Scientist: The target is a SNARE protein from Plasmodium, with the sequence: MIEEENNTVHMEELERLVKNLPNQFNEKSSKCNNNLTSNISQEFYDEKKRAVTDILNKEKKKAYDDIENIKNYVLKNINIINEKNEGIRKQTDILNNERKQNLTCIINLENKIEIIKRMIM

The starting minibinder is: KKIEEKEEELYEKAKKLKKILKYLKKIKEIIEEFAKKFREAVLSSPNPDPEDIKEEISKIRKFIRRGIESNRKLLIAIIDKLEDFDKKTKEVV

Here is the predicted structure of the unmutated complex.
């Protein structure tokens, strides 16, 4: 419950940061009206596109590696839990068989006691 | 009765681990959405400062790392309780 609330708050803040991103860049772009030729602007645009793509790909890889590391660790521990559950199930079966044997013994003793009571009568 | 309580406890821990996996999936989706929107914003801006670009990427990366680290600490706590569970199970003969 508390951990679910923390993740929800974190997710909402991330969504807010992503939503506000275009506004931040629009506010900063109002300074530019230099006298540039269209050829120079196209080369600058292509270089900007390549630089942004490289930075995004590098940072995305770092985040995905971190996520993959945690994911593998979580999956490993889910497998351990499954193995523990199977072990408990096997012990439960052993104990249930012992209980059945004990109940059978008790019933047999009760029948013998009832037979003895009838003989005394 | 005790054995059924231990199975239920393990089930609840597995459920918590599955919630962490779900959170990580959502983070991946947000990273892809951020990359798309960020590229569009920079390309539509005439002259963004490269240092502003690096700063915005660094900000969201730090925030994502905080969420991942919080879930890593939660995972470690669950693992520690599994080790305690193993000790109790072995002592019951």
């Amino acid at each position: 419950m508390i951990e679910e609330e923390n993740n929800t708050v974190h997710m909402e803040e991330l969504e807010r940061l992503v939503k506000n991103l275009p506004n931040q860049f629009n506010e900063k772009s109002s300074k530019c009206n230099n006298n540039l030729t269209s050829n120079i602007s196209q080369e600058f645009y292509d270089e900007k596109k390549r630089a942004v793509t490289d930075i995004l790909n590098k940072e995305k890889k770092k985040a995905y590696d971190d996520i993959e590391n945690i994911k593998n660790y979580v999956l490993k521990n889910i497998n351990i839990i499954n193995e523990k559950n199977e072990g408990i199930r096997k012990q439960t079966d052993i104990l249930n068989n012992e209980r059945k044997q004990n109940l059978t013994c008790i019933i047999n003793l009760e029948n013998k006691i009832e037979i003895i009571k009838r003989m005394i009568m | 009765k005790k054995i059924e309580e231990k199975e239920e406890e393990l089930y609840e821990k597995a459920k918590k681990l599955k919630k962490i996996l779900k959170y990580l999936k959502k983070i991946k989706e947000i990273i892809e959405e951020f990359a798309k929107k960020f590229r569009e914003a920079v390309l539509s801006s005439p002259n963004p400062d490269p240092e502003d670009i690096k700063e915005e990427i660094s900000k969201i990366r730090k925030f994502i790392r905080r969420g991942i680290e919080s879930n890593r600490k939660l995972l470690i706590a669950i693992i520690d309780k599994l080790e305690d569970f193993d000790k109790k199970t072995k002592e019951v003969v």

Colleague: All structures and outcomes here are computed, not measured, so real binding may differ.

Scientist: The first variant has K28->P and E32->T in the binder's first helix. What do the old residues touch?

Colleague: The starting design has no reliable placement on the target, so no contacts can be assigned. The variant scores below it and is just as hard to place. Proline tends to break a helix and threonine fits one less well than glutamate, so either could contribute.

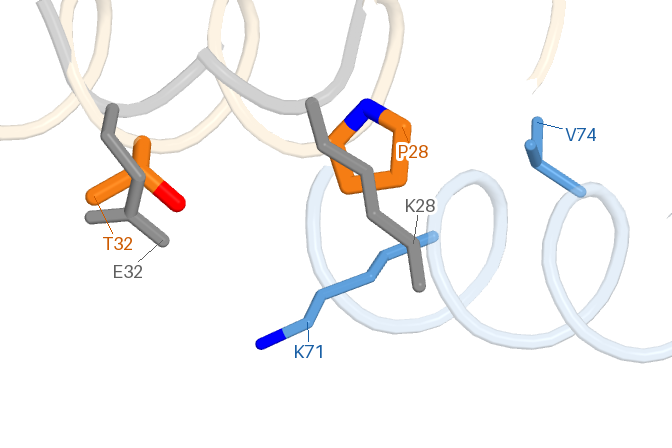
K28->P and E32->T near target K71 and V74, with the old binder overlaid on the new pose, old side chains gray, new ones orange and target residues blue. These views use one predicted model apiece and draw its polar contacts as dashes; only those that persist from model to model count as bonds in the text.

Scientist: What about I79->V, in the second helix?

Colleague: I79 has no known partner either. The variant comes out level with the parent, which is still the starting design, and removing one methyl group leaves the docking unsettled.

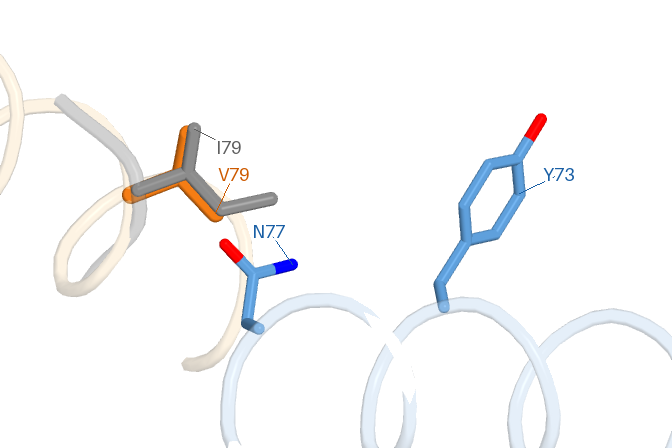
I79->V with target Y73 and N77.

Scientist: And S45->A, in the loop between the helices?

Colleague: I cannot say what S45 touches. The prediction is about the same without its hydroxyl, and the binder's position remains uncertain.

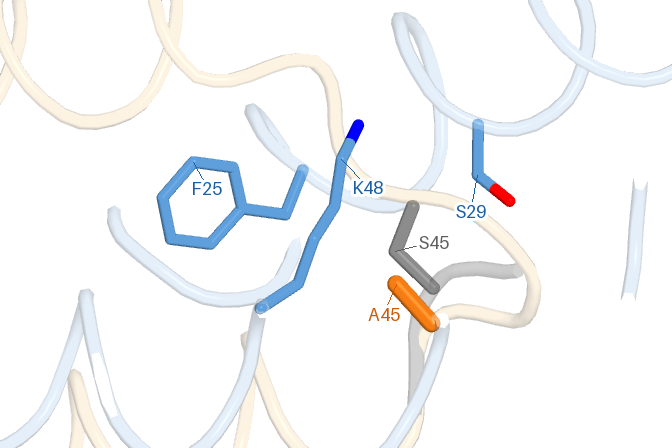
S45->A with target F25, S29 and K48.

Scientist: How does I20->A fare in the first helix?

Colleague: I20's contacts are unknown, and the variant comes out behind. Alanine may remove nonpolar surface needed for folding or docking, but with neither design firmly placed, that is a guess.

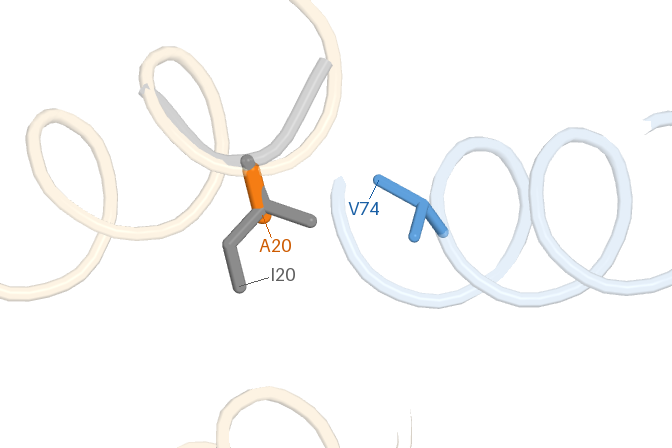
I20->A with target V74.

Scientist: Suppose we combine E32->W and F38->P in the first helix with D86->V in the second.

Colleague: None of the old residues has a dependable contact. This scores below the parent and again yields no trustworthy complex. Another proline within a helix is a plausible cause, though the edits cannot be separated.

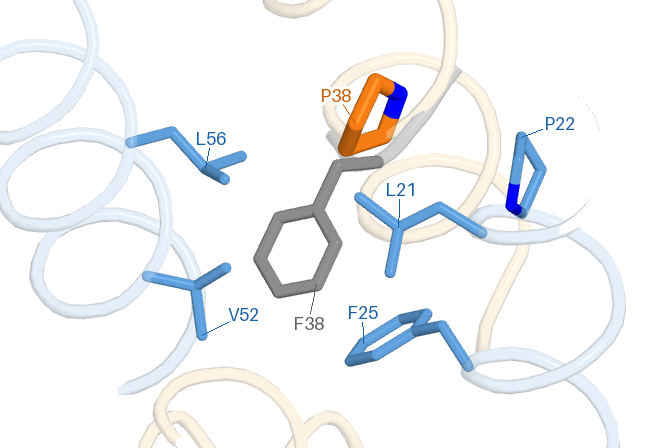
F38->P with target L21, P22, F25, V52 and L56.

Scientist: What does R72->A do in the second helix?

Colleague: R72's partners are undefined, and the variant roughly ties with the parent. Dropping this positive charge does not settle the docking, so we keep the starting sequence.

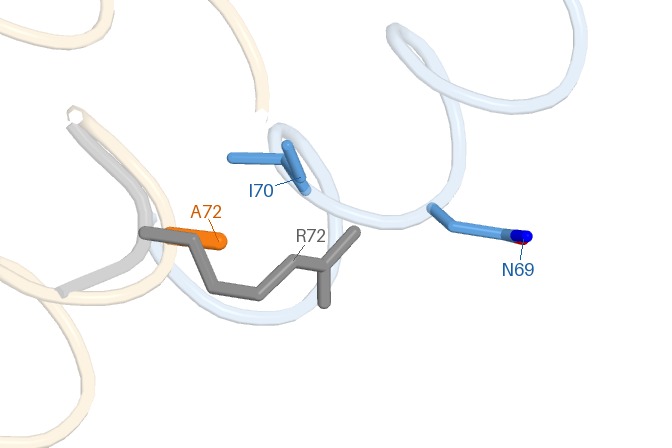
R72->A with target N69 and I70.

Scientist: And I60->F, in the same helix?

Colleague: I60 has no contact I can trust. The variant scores above the parent, and the binder now takes a definite position, with F60 against target L14 and L17. The broad aromatic ring probably covers these leucines well enough to favor one arrangement. This becomes the parent.

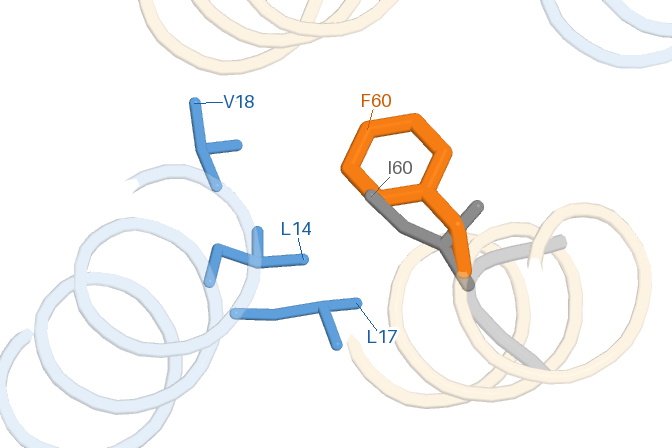
I60->F with target L14, L17 and V18.

Scientist: Next is N47->D, in the loop. What does the asparagine touch?

Colleague: It rests against target L36. The edit makes little difference to the prediction. D47 only grazes target K48, forming no salt bridge, which suggests that the L36 contact matters little. The parent stays.

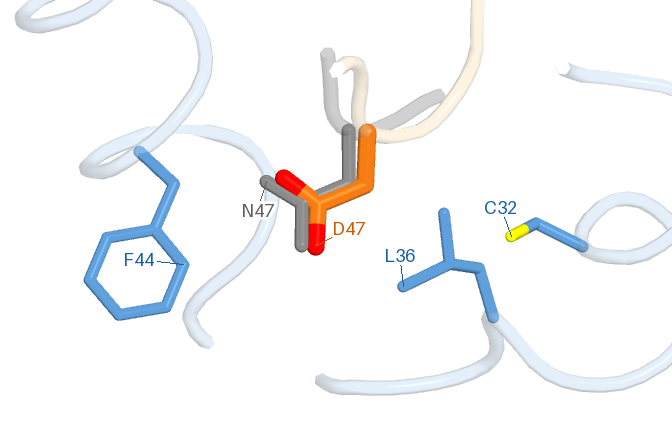
N47->D with target C32, L36 and F44.

Scientist: How about K37->D, F38->I and F63->D together?

Colleague: Binder K37 touches target V18, and F38 lies against target L21, F25 and L56. Binder F63 meets target L14 and L17, with a backbone hydrogen bond to H10. The variant comes out behind, and the docking turns uncertain again. Shrinking one aromatic side chain and replacing another with a charge likely disrupts the nonpolar interface, but no single edit can be blamed.

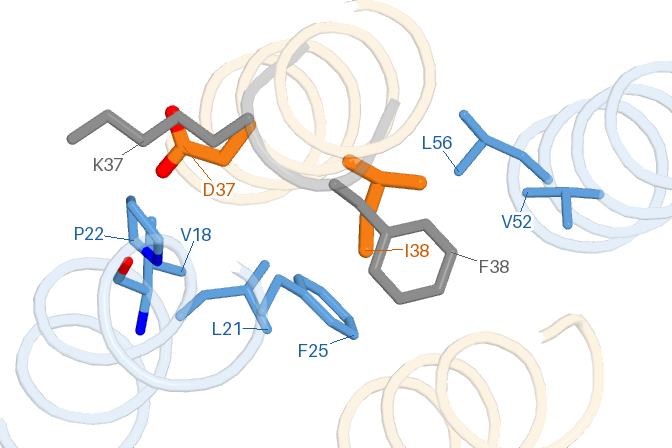
F38->I and K37->D with target V18, L21, P22, F25, V52 and L56.

Scientist: What happens with I30->M, in the first helix?

Colleague: I30 sits against target M11 and L14. The variant finishes even with the parent. Methionine keeps those partners and reaches target E15 and V18 too, so wider contact alone does not ensure a better prediction. We keep isoleucine.

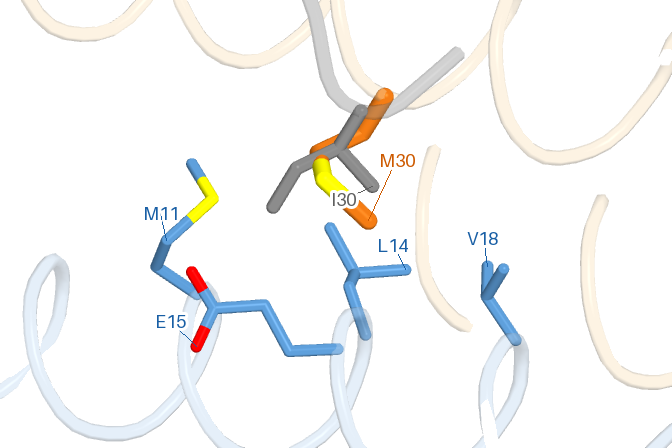
I30->M with target M11, L14, E15 and V18.

Scientist: And Y23->N, a little earlier in that helix?

Colleague: Y23 leans on target N7 and M11 and hydrogen bonds to H10. The variant comes out ahead and becomes the parent. N23 still touches target M11 but now hydrogen bonds to N7, a natural pairing of amides.

Its neighbors shift as well. Binder K16 takes over from K19 in a salt bridge with target E4, and binder K26 meets target E15. Binder I30 moves from target M11 to V18, which binder F34 leaves. The smaller side chain may let the helix seat differently.

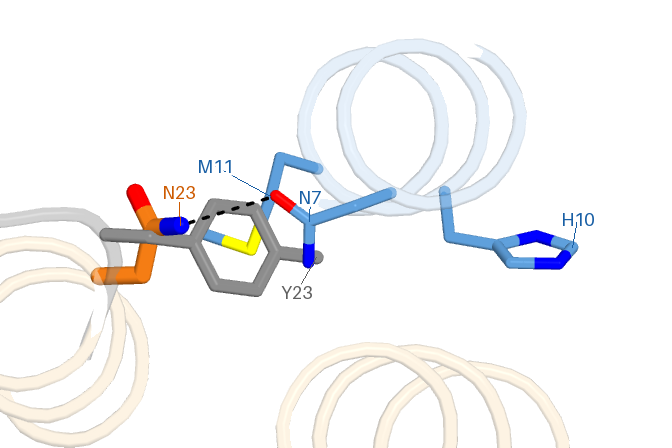
Y23->N with target N7, H10 and M11.

Scientist: What about K37->S alone?

Colleague: In this parent, K37 only brushes target V18, K19 and L21. The result is essentially unchanged. S37 meets target L21 and F25, and binder S70 gains target H10, while binder F38 loses target L21. These shifts may offset one another, and the edit is not kept.

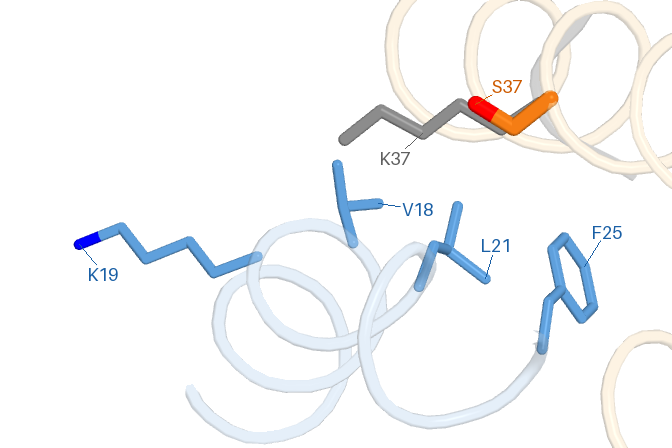
K37->S with target V18, K19, L21 and F25.

Scientist: Now take I20->L with L24->V, both in the first helix.

Colleague: I20 touches target V74, and L24 lies against target I67, I70 and K71. This variant scores far below the parent. L20 keeps target V74, but the shorter V24 reaches only I67 and I70. Elsewhere, binder R66 loses target H10, and binder R61 comes close to the like charge of target K62.

Valine is also less suited to a helix than leucine, so the fit here may depend on exact side-chain shape. Still, the contact changes seem modest for so large a drop, and neither edit is tested alone.

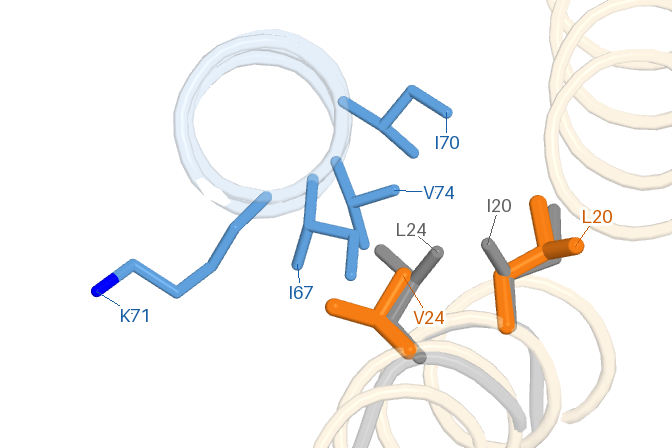
L24->V and I20->L with target I67, I70, K71 and V74.

Scientist: How do A14->K and I30->L do together?

Colleague: Binder A14 touches target I81, and I30 now contacts target L14, E15 and V18. The pair scores above the parent, and both edits are carried forward. K14 keeps target I81 and adds a hydrogen bond to N82, while L30 keeps isoleucine's partners. Binder F34 regains target V18, V42 meets target F25 and K59 meets target L17, although K26 loses its packing against target E15.

Lysine plausibly suits its site because its carbon chain can lie on a nonpolar residue while its tip reaches a polar one. Leucine's shape may help too, so the credit stays with the pair.

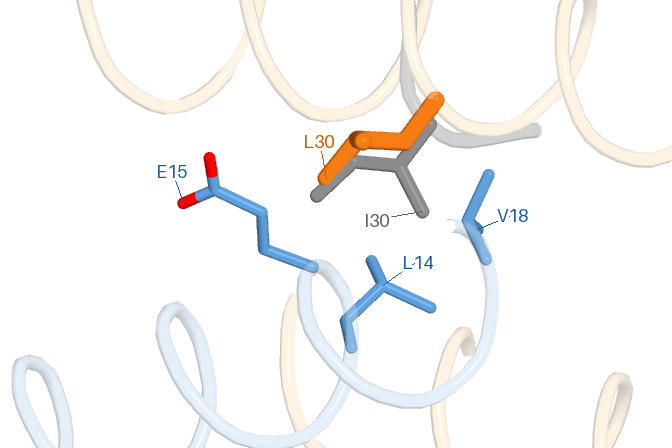
I30->L with target L14, E15 and V18.

Scientist: What of L43->D, at the end of the first helix?

Colleague: L43 rests on target Y45 and K49. The variant comes out about level. D43 trades that packing for a salt bridge with target K49. Binder V42 moves from target V52 to K49, while P48 gains target Y45 and F60 gains target L56. The site seems to accept either chemistry, and the parent stands.

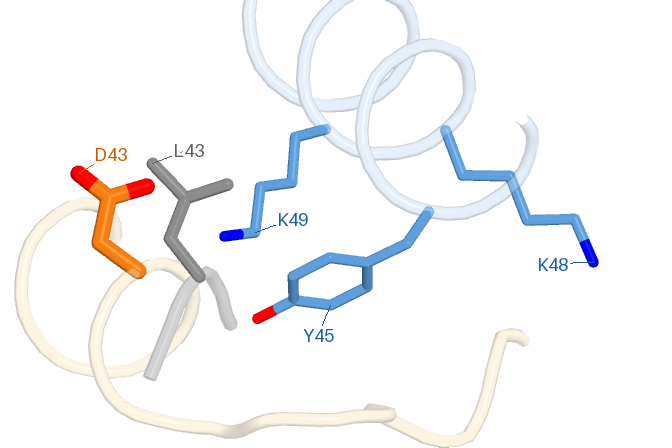
L43->D with target Y45, K48 and K49.

Scientist: And E32->M?

Colleague: E32 forms a salt bridge with target K60 and a hydrogen bond to Y64. The prediction hardly moves. M32 gives up both and merely skims target Y64, while binder P48 gains target Y45 and V42 loses target V52. Those polar bonds appear dispensable, perhaps because water competes for them. Glutamate stays.

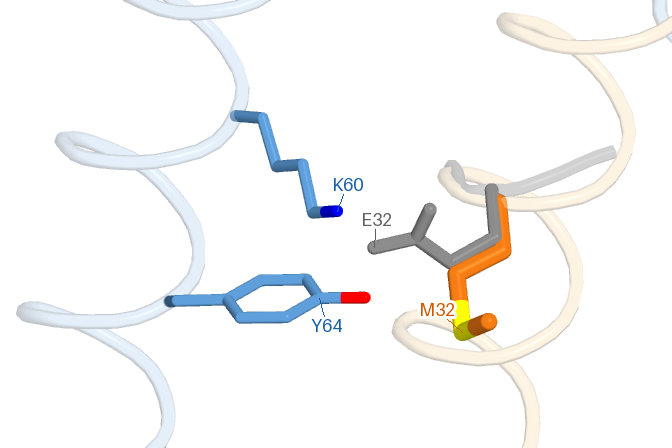
E32->M with target K60 and Y64.

Scientist: What about I3->P, E7->L and A35->N, all in the first helix?

Colleague: I3 makes only glancing contact with target I88, T92 and L95. Binder E7 lies against target I88, and A35 just reaches target L56. The variant comes out ahead and is kept. P3 still brushes target I88 and T92, L7 covers target N85 and I88, and N35 sits more fully against target L56. Binder K6 gains target I88 and I57 gains target L56, while V42 loses target V52.

Leucine is a likelier match than glutamate for the nonpolar I88, and proline is usually easier to accommodate in a helix's first turn than in its middle. The individual contributions remain unknown.

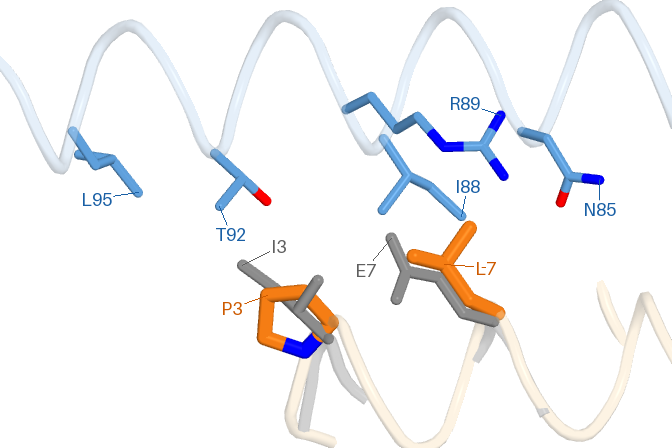
E7->L and I3->P with target N85, I88, R89, T92 and L95.

Scientist: Which design is best overall?

Colleague: That last variant, which carries I3->P, E7->L, A14->K, Y23->N, I30->L, A35->N and I60->F. It scores far above the start, and its interface is predicted with confidence. Its sequence is: KKPEEKLEELYEKKKKLKKILKNLKKIKELIEEFNKKFREAVLSSPNPDPEDIKEEISKFRKFIRRGIESNRKLLIAIIDKLEDFDKKTKEVV

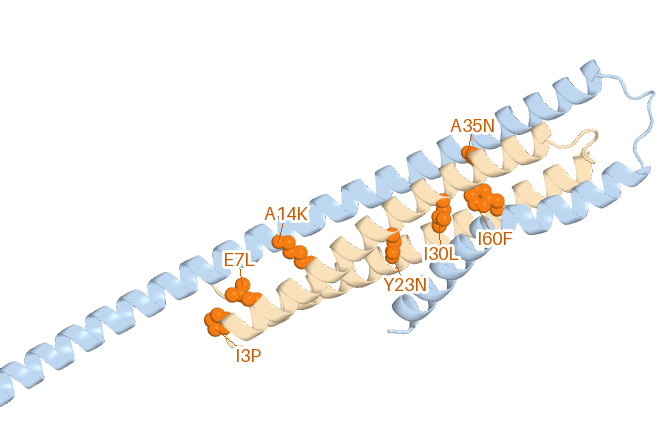
The whole final complex, with the target pale blue, the binder pale orange and side chains that differ from the start as orange spheres.

Scientist: So what does this target want from a binder?

Colleague: The predictions favor nonpolar coverage along its helices. Target L14, L17 and V18 take an aromatic ring at binder position 60, the clearest single gain, with binder L30, F34 and F63 sharing that patch. Binder F38 covers target L21, F25, V52 and L56. Further along, binder I20 and L24 meet the stretch from target I67 to V74, and binder L7 meets target I88.

At polar sites, they favor a small amide at binder position 23 facing target N7. Lysine at binder position 14, reaching target N82, also fits, though its support comes from a paired edit. Binder positions 32, 37, 43 and 47 look tolerant, and neither adding a salt bridge at 43 nor removing one at 32 changes much.

The predictions argue against prolines in mid-helix, trimming or reshaping binder I20 and L24, and replacing binder F38 and F63 with smaller or charged residues. Most of those warnings come from combined edits, so they are firmer for each group than for any one position.